Target: Acetyltransferase, from Actinomycetes: MSEVKIRPTVGVAEYPELVKIWRSSVDASHDFLSEQDRDAIESKLASDYFPAVDLWVAELDGQPIGFSGVADGNLEMLFIAAAERGTGVGSALLAHAVRELGAIAVDVNEQNQQATAFYLNRGFEVTGRSDTDEAGRPYPLLHLKISRARPRPSRRRSGGWRQQ

Starting template, a nanobody, numbered sequentially along the chain: QVQLQESGGGVVGPGGSLRLACAFSGRISDVRVTAWFRQTPGEERDFVAAITQRGGRTSYGDFVEGRFTITRDNAKNTVNLQMNFLKPEDTADYYCAAFGSLNGFGLTVYWGQGTQVTVSS

The two are predicted to dock like this:
Amino acid sequence: MSEVKIRPTVGVAEYPELVKIWRSSVDASHDFLSEQDRDAIESKLASDYFPAVDLWVAELDGQPIGFSGVADGNLEMLFIAAAERGTGVGSALLAHAVRELGAIAVDVNEQNQQATAFYLNRGFEVTGRSDTDEAGRPYPLLHLKISRARPRPSRRRSGGWRQQ
Amino acid sequence: QVQLQESGGGVVGPGGSLRLACAFSGRISDVRVTAWFRQTPGEERDFVAAITQRGGRTSYGDFVEGRFTITRDNAKNTVNLQMNFLKPEDTADYYCAAFGSLNGFGLTVYWGQGTQVTVSS
């Protein structure tokens, strides 16, 4: 049985594959999100969004199959290729983000009940709600935080991000 | 809402230095990451540098090669980009951007109006 490896992104050259993972995940799990909104977000991932987070890639047999993005204690992104759902990759990326990258909080679309259940089953609890997303779109967000605080790891460098 | 204003652009010779500042106003507690991008006419924006609001973690585009430093000044509510050893290829409009939540589909990026940097021989 091949093992999933979690590593920092190799950078800009890898971004097109991460965009594909994102789109496959969203198309499979976010039917509430309009096609226009999916296209708009997708067009900005590589140029605007990926550079702003600490990206880590789950790899199986040399192939990216999922990724996480962390910024300032927030799990900003967690996406698994649709073909790899239910295989434990999401749990591995989440555990890594919590233990190694200091993630303590995540926002999830209220309409994505499967993702909400995923976090609640893994030690997060609802701490708040917003009626819209941050862009004002009619996609309510649940705000989740981990129930058990963990010490922030100080011995590792995040991928392309460094302690200042 | 977060408003951003860049300053510090100008004209400098090769090897020179400039210090850009991005001043914040409004609801700055919602900002999680601040970044600098640059753009030349007819090209896509290039990522220059980013800094997290709380953790002091930084990231740089590969072309920076140690020449630029991004820092945060809490007293002035600014994020600064110190640019040293400037080259003609660094000539561009430089924009700061502030990111709120990046999770999923509610992502909002607030952009400044830009400041021109010209490095001429």

Everything said here about binding is read from computed structures; nobody has tested any of it at the bench.

## Mutant 1: positions 55 and 101

The first mutant carries Gly55→Ser and Ser101→Asn. In the template, the backbone of Gly55 hydrogen-bonds to the target's Asp72 and Gln163. The Ser101 side chain hydrogen-bonds to target Asp107 and rests against Glu134.

Predicted affinity is essentially unchanged, so the template stays as it is. Ser55 adds a side-chain hydrogen bond to Asp72 but loses the contact with Gln163. Asn101 keeps Glu134 and gives up Asp107. Gains and losses may simply offset.

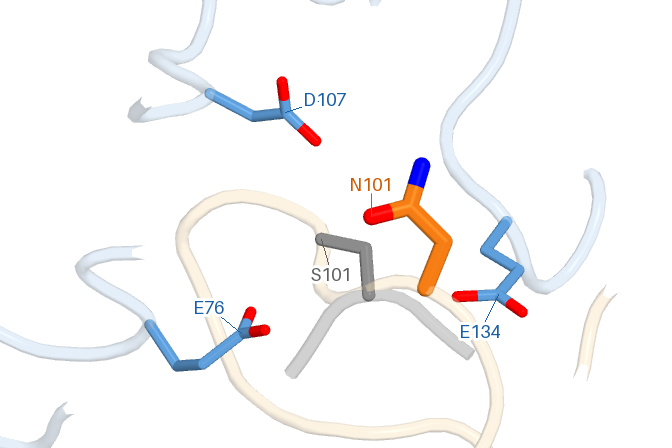
Binder Ser101→Asn near target Glu76, Asp107 and Glu134, with the old side chain gray, the new one orange and target residues blue. The close-ups each come from a single predicted structure, whose polar contacts are dashed; the text counts only contacts that most of the models share.

## Mutant 2: positions 59, 99 and 103

Here we have Ser59→Leu, Phe99→Tyr and Asn103→His. Ser59 hydrogen-bonds to the backbone of target Gly160 and packs against Trp161. Phe99 sits on Asp48 and Ala52, while the backbone of Asn103 pairs with that of Glu76.

This mutant is predicted to weaken binding severely, and the template is kept. The model gives no reliable interface, so new contacts can't be read. One plausible factor is Leu59, which is bulkier than serine and can't replace its hydrogen bond, but the three substitutions aren't separated.

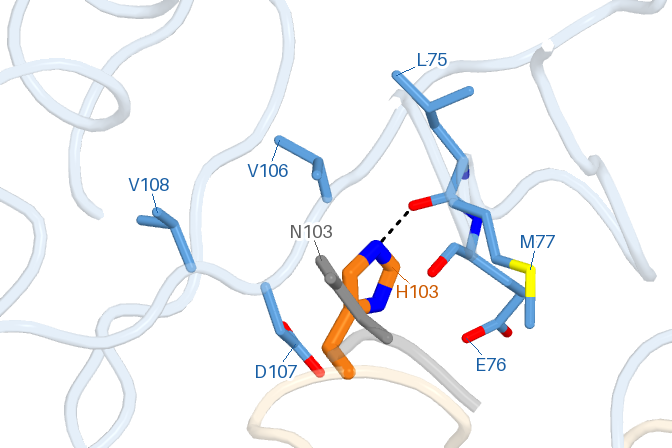
Binder Asn103→His near target Leu75, Glu76, Met77, Val106, Asp107 and Val108.

## Mutant 3: positions 57 and 107

Next come Arg57→Lys and Leu107→Ala. Arg57 lies along target Arg162 and Gln163; Leu107 packs against Tyr49.

Predicted binding is stronger, and both substitutions enter the template. Lys57 holds the same two neighbors, and Ala107 makes only light contact with Tyr49 and Glu134. Elsewhere, binder Arg45 gains a salt bridge with target Asp48, while Gly55 loses its bond to Asp72. These contacts don't clearly explain the gain, and neither substitution can claim it alone.

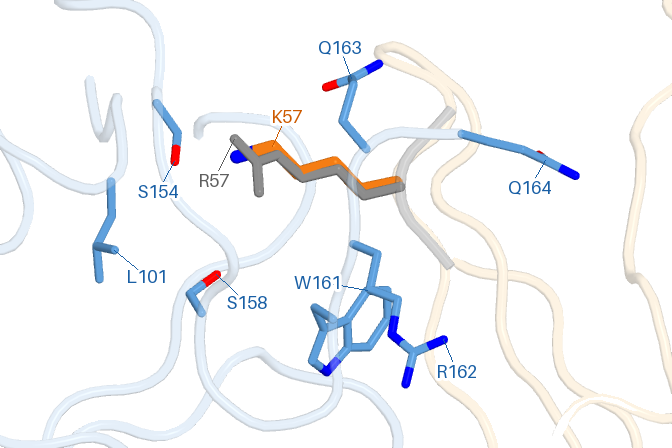
Binder Arg57→Lys near target Leu101, Ser154, Ser158, Trp161, Arg162, Gln163 and Gln164.

## Mutant 4: positions 59 and 107

Ser59→Tyr revisits the serine that bonds to Gly160 and packs on Trp161. Ala107→Val enlarges the residue lightly touching Tyr49 and Glu134.

By the model, this mutant is much less likely to bind, and the template stands. No trustworthy pose emerges. Tyrosine is far larger than serine, so crowding beside Trp161 is a reasonable suspicion, though Val107 may contribute.

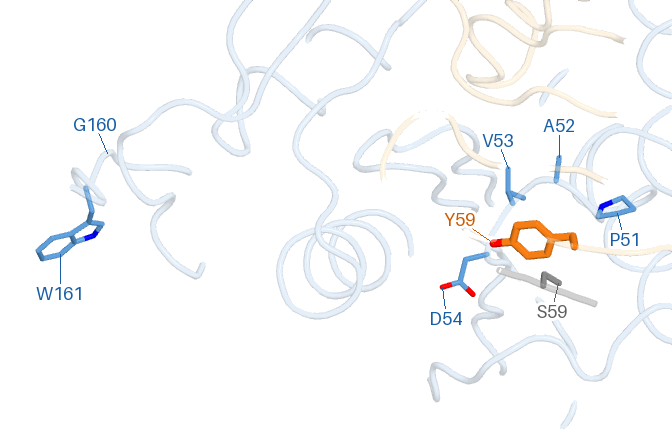
Binder Ser59→Tyr near target Pro51, Ala52, Val53, Asp54, Gly160 and Trp161.

## Mutant 5: positions 55, 58 and 105

This mutant combines Gly55→Asp, Thr58→Pro and Phe105→Tyr. Gly55 now bonds through its backbone to Gln163. Thr58 pairs backbone to backbone with target Arg162 and packs on Gln164. Phe105 is surrounded by target Trp22, Val26, His30, Leu33, Ile41 and Asn109, and its backbone bonds to Arg137.

The mutant is predicted to diminish binding, so none of the three is kept. Tyr105 gains hydrogen bonds to His30 and Asn109 but loses much of the greasy packing, and Pro58 has no steady contact. Asp55 lies close to target Asp72, where like charges probably repel.

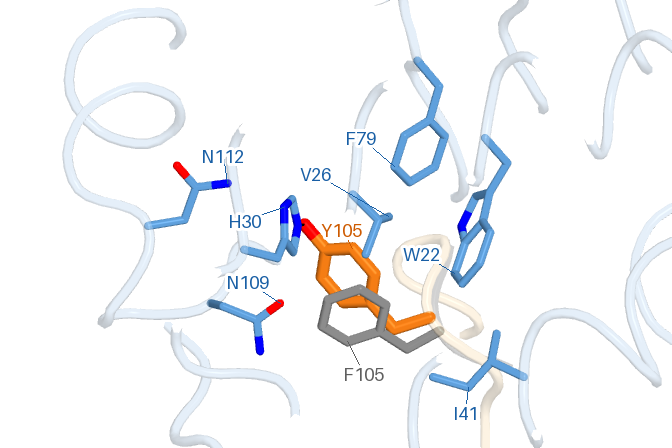
Binder Phe105→Tyr near target Trp22, Val26, His30, Ile41, Phe79, Asn109 and Asn112.

## Mutant 6: positions 32 and 56

Arg32→His changes a residue that forms salt bridges with target Glu76 and Asp107 and packs on Asn74. Gly56→Tyr adds a large side chain where the glycine backbone pairs with that of Gln164.

Predicted affinity falls steeply; the template is unchanged. His32 still hydrogen-bonds to Glu76, but both salt bridges are gone, and Tyr56 keeps its backbone pairing. Losing arginine's full positive charge beside two acids is a likely cost, with Tyr56 a possible second one.

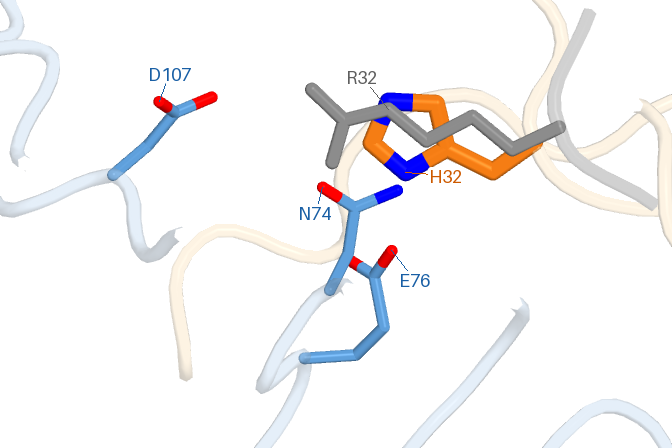
Binder Arg32→His near target Asn74, Glu76 and Asp107.

## Mutant 7: positions 50 and 101

Two substitutions arrive together: Ala50→Tyr and Ser101→Arg. Ala50 packs against target Trp161. Ser101 bonds to Asp107 and touches Glu134.

Binding is predicted to be far weaker, and the template carries on without them. The interface can't be modelled with confidence. Arginine's charge should suit those acids, so the sharp increase in size at both positions is the likelier problem.

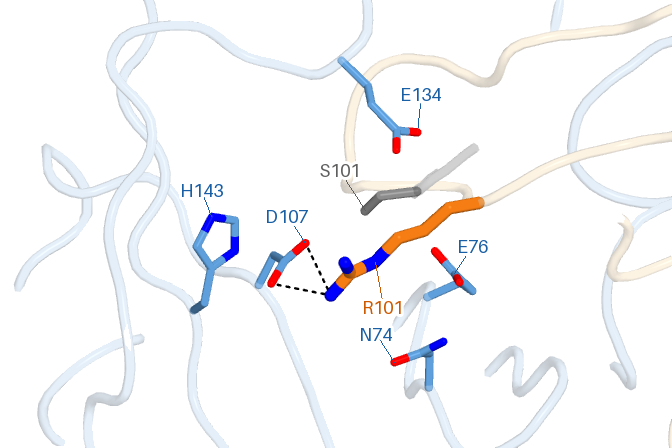
Binder Ser101→Arg near target Asn74, Glu76, Asp107, Glu134 and His143.

## Mutant 8: positions 55, 58 and 101

Gly55→Ser returns, now with Thr58→Phe and Ser101→Ala. The template's Gly55 bonds to Gln163, Thr58 pairs with Arg162 and packs on Gln164, and Ser101 bonds to Asp107.

The model sees no real difference in affinity, and the template remains. Ser55 bonds to both Asp72 and Gln163, and Phe58 keeps its backbone pairing while also packing on Arg162. Ala101 retains Glu134 but can't make the Asp107 hydrogen bond. Again, gains may balance losses.

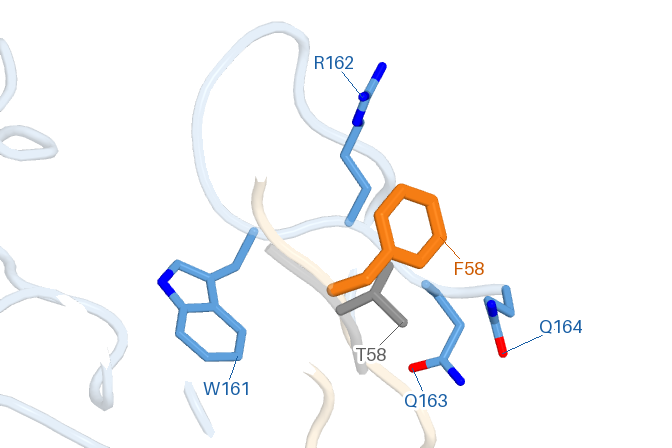
Binder Thr58→Phe near target Trp161, Arg162, Gln163 and Gln164.

## Mutant 9: position 52

A single substitution: Thr52→Leu. Thr52 packs between target Asp72 and Trp161.

This change alone is predicted to weaken binding drastically, and threonine stays in the template. No dependable pose is available. Leucine is larger and wholly nonpolar, probably a poor neighbor for the charged Asp72.

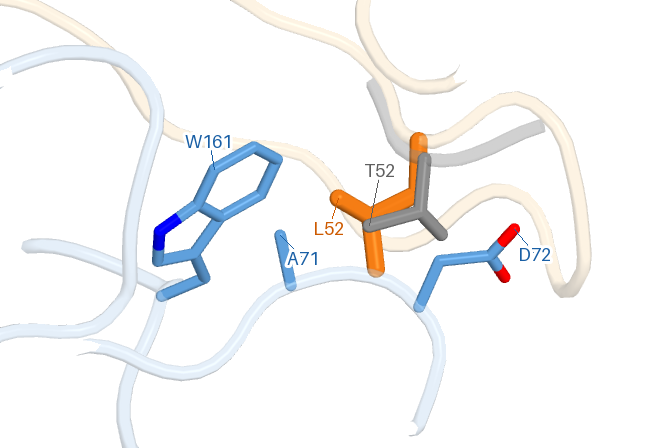
Binder Thr52→Leu near target Ala71, Asp72 and Trp161.

## Mutant 10: positions 56 and 57

Gly56→Leu joins Lys57→Thr. Gly56 pairs through its backbone with Gln164, and Lys57 packs on Arg162 and Gln163.

The predicted loss of affinity is large, and the template holds. Yet Leu56 and Thr57 both keep those contacts; the only listed loss is Gly55's bond to Gln163. That seems too little to account for so big a drop, so the cause stays open.

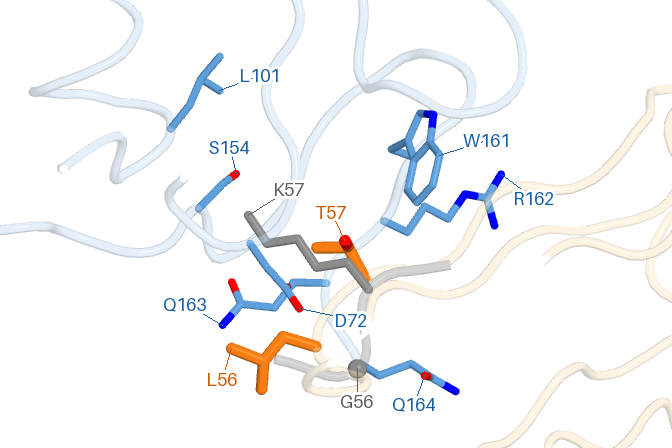
Binder Gly56→Leu and Lys57→Thr near target Asp72, Leu101, Ser154, Trp161, Arg162, Gln163 and Gln164.

## Mutant 11: positions 58, 104 and 105

This one has Thr58→Ile, Gly104→Ser and Phe105→Trp. Thr58 pairs with Arg162, Gly104 lightly touches Trp22, Ile41 and Glu76, and Phe105 fills its mostly hydrophobic surroundings.

The mutant is much less likely to bind, by the model, and the template is retained. Its interface is unresolved. Tryptophan is bigger than phenylalanine and may not fit that enclosed site, but the other two substitutions could matter as well.

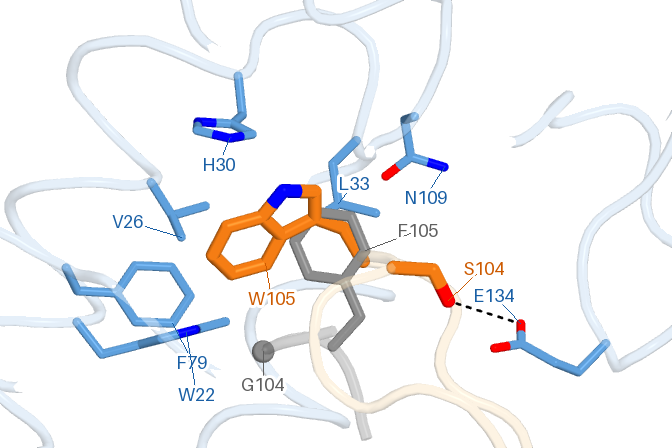
Binder Gly104→Ser and Phe105→Trp near target Trp22, Val26, His30, Leu33, Phe79, Asn109 and Glu134.

## Mutant 12: positions 57, 59 and 102

Lys57→Tyr, Ser59→Met and Leu102→His come as a set. Lys57 packs on Arg162 and Gln163, Ser59 bonds to Gly160, and Leu102 both packs on Glu76 and bonds to it through its backbone.

Predicted binding collapses, and the template is untouched. With no reliable pose, the blame can't be assigned. Met59 is another bulkier replacement for serine, without its hydroxyl.

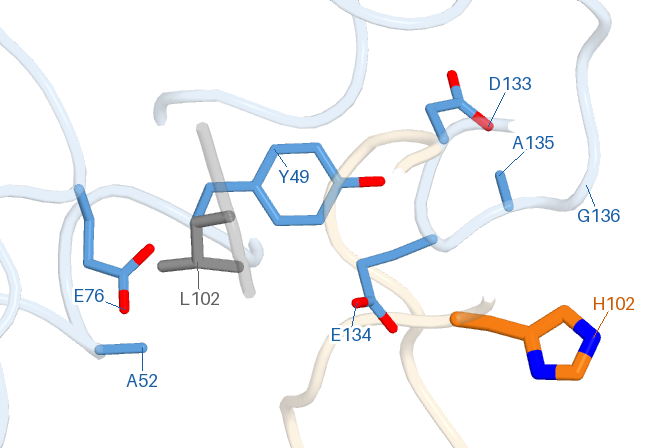
Binder Leu102→His, laid onto the earlier design's pose, near target Tyr49, Ala52, Glu76, Asp133, Glu134, Ala135 and Gly136.

## Mutant 13: positions 59, 101 and 109

Ser59→Thr is the mildest change yet at that position. With it come Ser101→Asn and Val109→Gln; Val109 packs on target Tyr49.

Even so, the mutant is predicted to diminish binding greatly, leaving the template as before. Thr59 still packs on Trp161 but loses the hydrogen bond to Gly160. Asn101 keeps its bond to Asp107. Gln109 only grazes Lys44, Asp48 and Tyr49, perhaps because a polar chain suits this spot less well than valine.

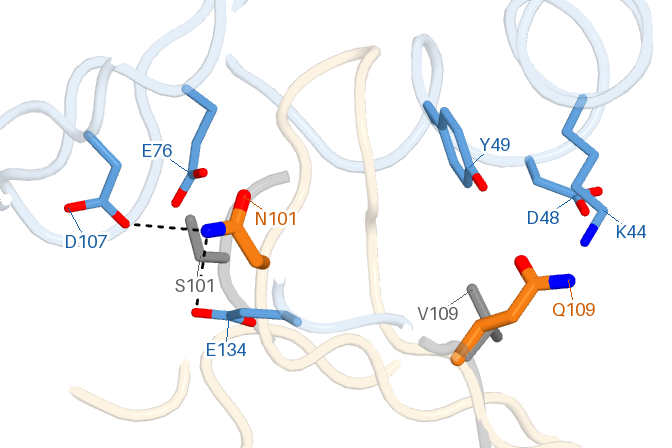
Binder Ser101→Asn and Val109→Gln near target Lys44, Asp48, Tyr49, Glu76, Asp107 and Glu134.

## Mutant 14: positions 59 and 103

Ser59→Asp and Asn103→Asp each introduce a negative charge. Ser59 bonds to Gly160; Asn103 pairs with Glu76 and packs on Asp107.

Predicted affinity drops heavily, and both substitutions are left out. The pose is too uncertain to read. Asp103 would sit near two target acids, so charge repulsion is a sensible inference.

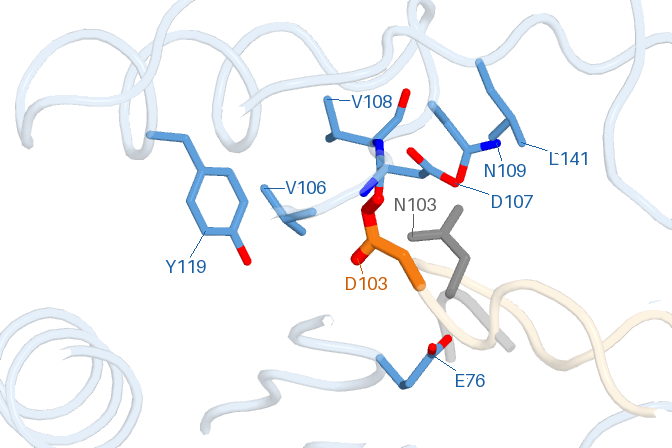
Binder Asn103→Asp near target Glu76, Val106, Asp107, Val108, Asn109, Tyr119 and Leu141.

## Mutant 15: position 105

Phe105→Ala stands alone. It strips away the ring that packs against Trp22, Val26, His30, Leu33, Ile41 and Asn109.

The mutant is predicted to strengthen binding, and Ala105 joins the template. Its backbone still bonds to Arg137, and the small side chain now packs on Tyr139. On contacts alone this is surprising; perhaps the large ring fits poorly, but the model doesn't show that directly.

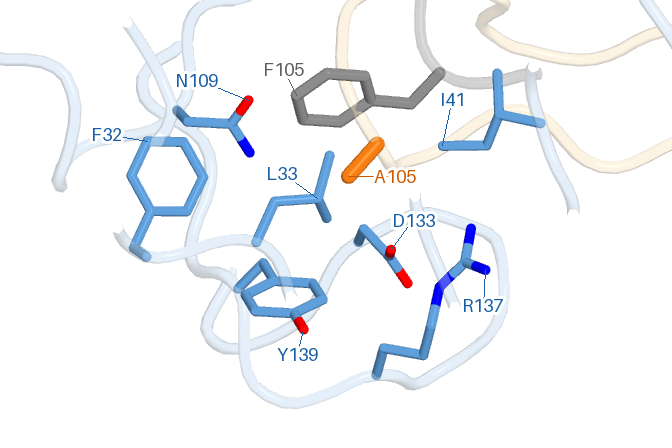
Binder Phe105→Ala near target Phe32, Leu33, Ile41, Asn109, Asp133, Arg137 and Tyr139.

## Mutant 16: positions 54, 101 and 109

Now Arg54→Asn, Ser101→Phe and Val109→Ala. Arg54 packs on Asp72 and bonds to it through its backbone, Ser101 bonds to Asp107, and Val109 packs on Tyr49.

Binding is predicted to be much weaker, so the template keeps all three original residues. Asn54 actually adds a hydrogen bond to Asp72. Phe101, however, spreads over Ala52, Val53, Glu76 and Met77, while neighboring Leu102 loses its contacts with Tyr49 and Glu76. The bulky ring may be displacing it.

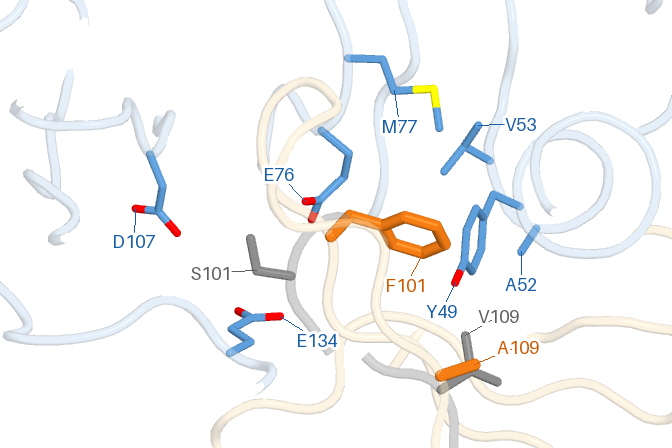
Binder Ser101→Phe and Val109→Ala near target Tyr49, Ala52, Val53, Glu76, Met77, Asp107 and Glu134.

## Mutant 17: positions 55, 57 and 58

Three adjacent substitutions: Gly55→Leu, Lys57→Trp and Thr58→Asp. Gly55 bonds through its backbone to Asp72 and Gln163, Lys57 packs on Arg162 and Gln163, and Thr58 pairs with Arg162 and packs on Gln164.

The set is predicted to boost binding, and all three enter the template. Leu55 packs on Asp72. Trp57 reaches across Arg155, Arg156, Arg157, Ser158, Trp161, Arg162 and Gln163, and Asp58 keeps its pairing while adding a hydrogen bond to Gln164. Tryptophan's broad aromatic surface plausibly helps, but the three aren't tested apart.

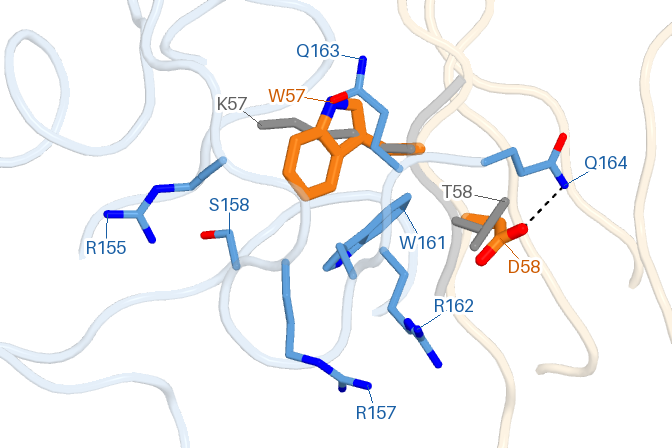
Binder Lys57→Trp and Thr58→Asp near target Arg155, Arg157, Ser158, Trp161, Arg162, Gln163 and Gln164.

## What this target favors

Mutant 17 is the best design overall, with predicted binding far stronger than the start. It carries Gly55→Leu, Arg57→Trp, Thr58→Asp, Phe105→Ala and Leu107→Ala.

Final design: QVQLQESGGGVVGPGGSLRLACAFSGRISDVRVTAWFRQTPGEERDFVAAITQRLGWDSYGDFVEGRFTITRDNAKNTVNLQMNFLKPEDTADYYCAAFGSLNGAGATVYWGQGTQVTVSS

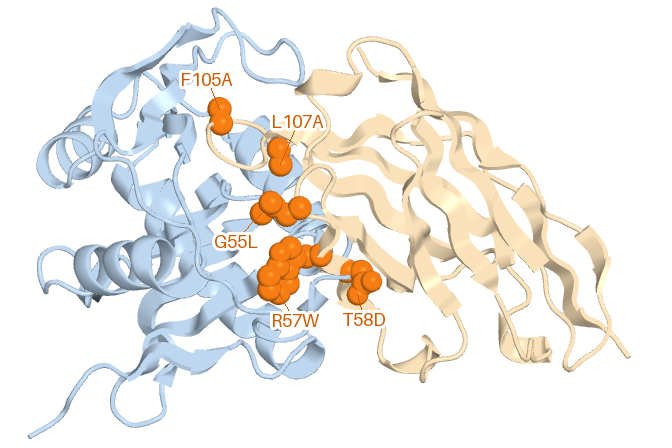
The whole final complex, with the target pale blue, the binder pale orange and the side chains that differ from the start as orange spheres.

The predictions favor a positive charge at position 32, where arginine meets target Glu76 and Asp107. They favor a small polar residue at 59: all five replacements for serine, each larger, appear in mutants that fall sharply, though always with companions. Threonine at 52 has the clearest support, since leucine alone is enough to ruin the prediction.

Position 57 seems to suit a long or broad side chain along the arginine-rich stretch. Lysine and tryptophan appear in improved designs, while threonine and tyrosine appear only in poor combinations. At 58, aspartate belongs to the best set and phenylalanine is tolerated; proline and isoleucine accompany losses.

Small is the safer choice at 101, where asparagine and alanine can be neutral but arginine and phenylalanine arrive with steep drops. Alanine is favored at 105, on its own evidence, and at 107, with less certainty. Gly56, Ala50, Asn103 and Val109 are best left alone, because every mutant changing them is predicted to bind much worse. Finally, avoid adding acids beside target Asp72, Glu76 or Asp107, and don't judge a substitution by its contact list alone: Phe105→Ala loses packing and still comes out ahead.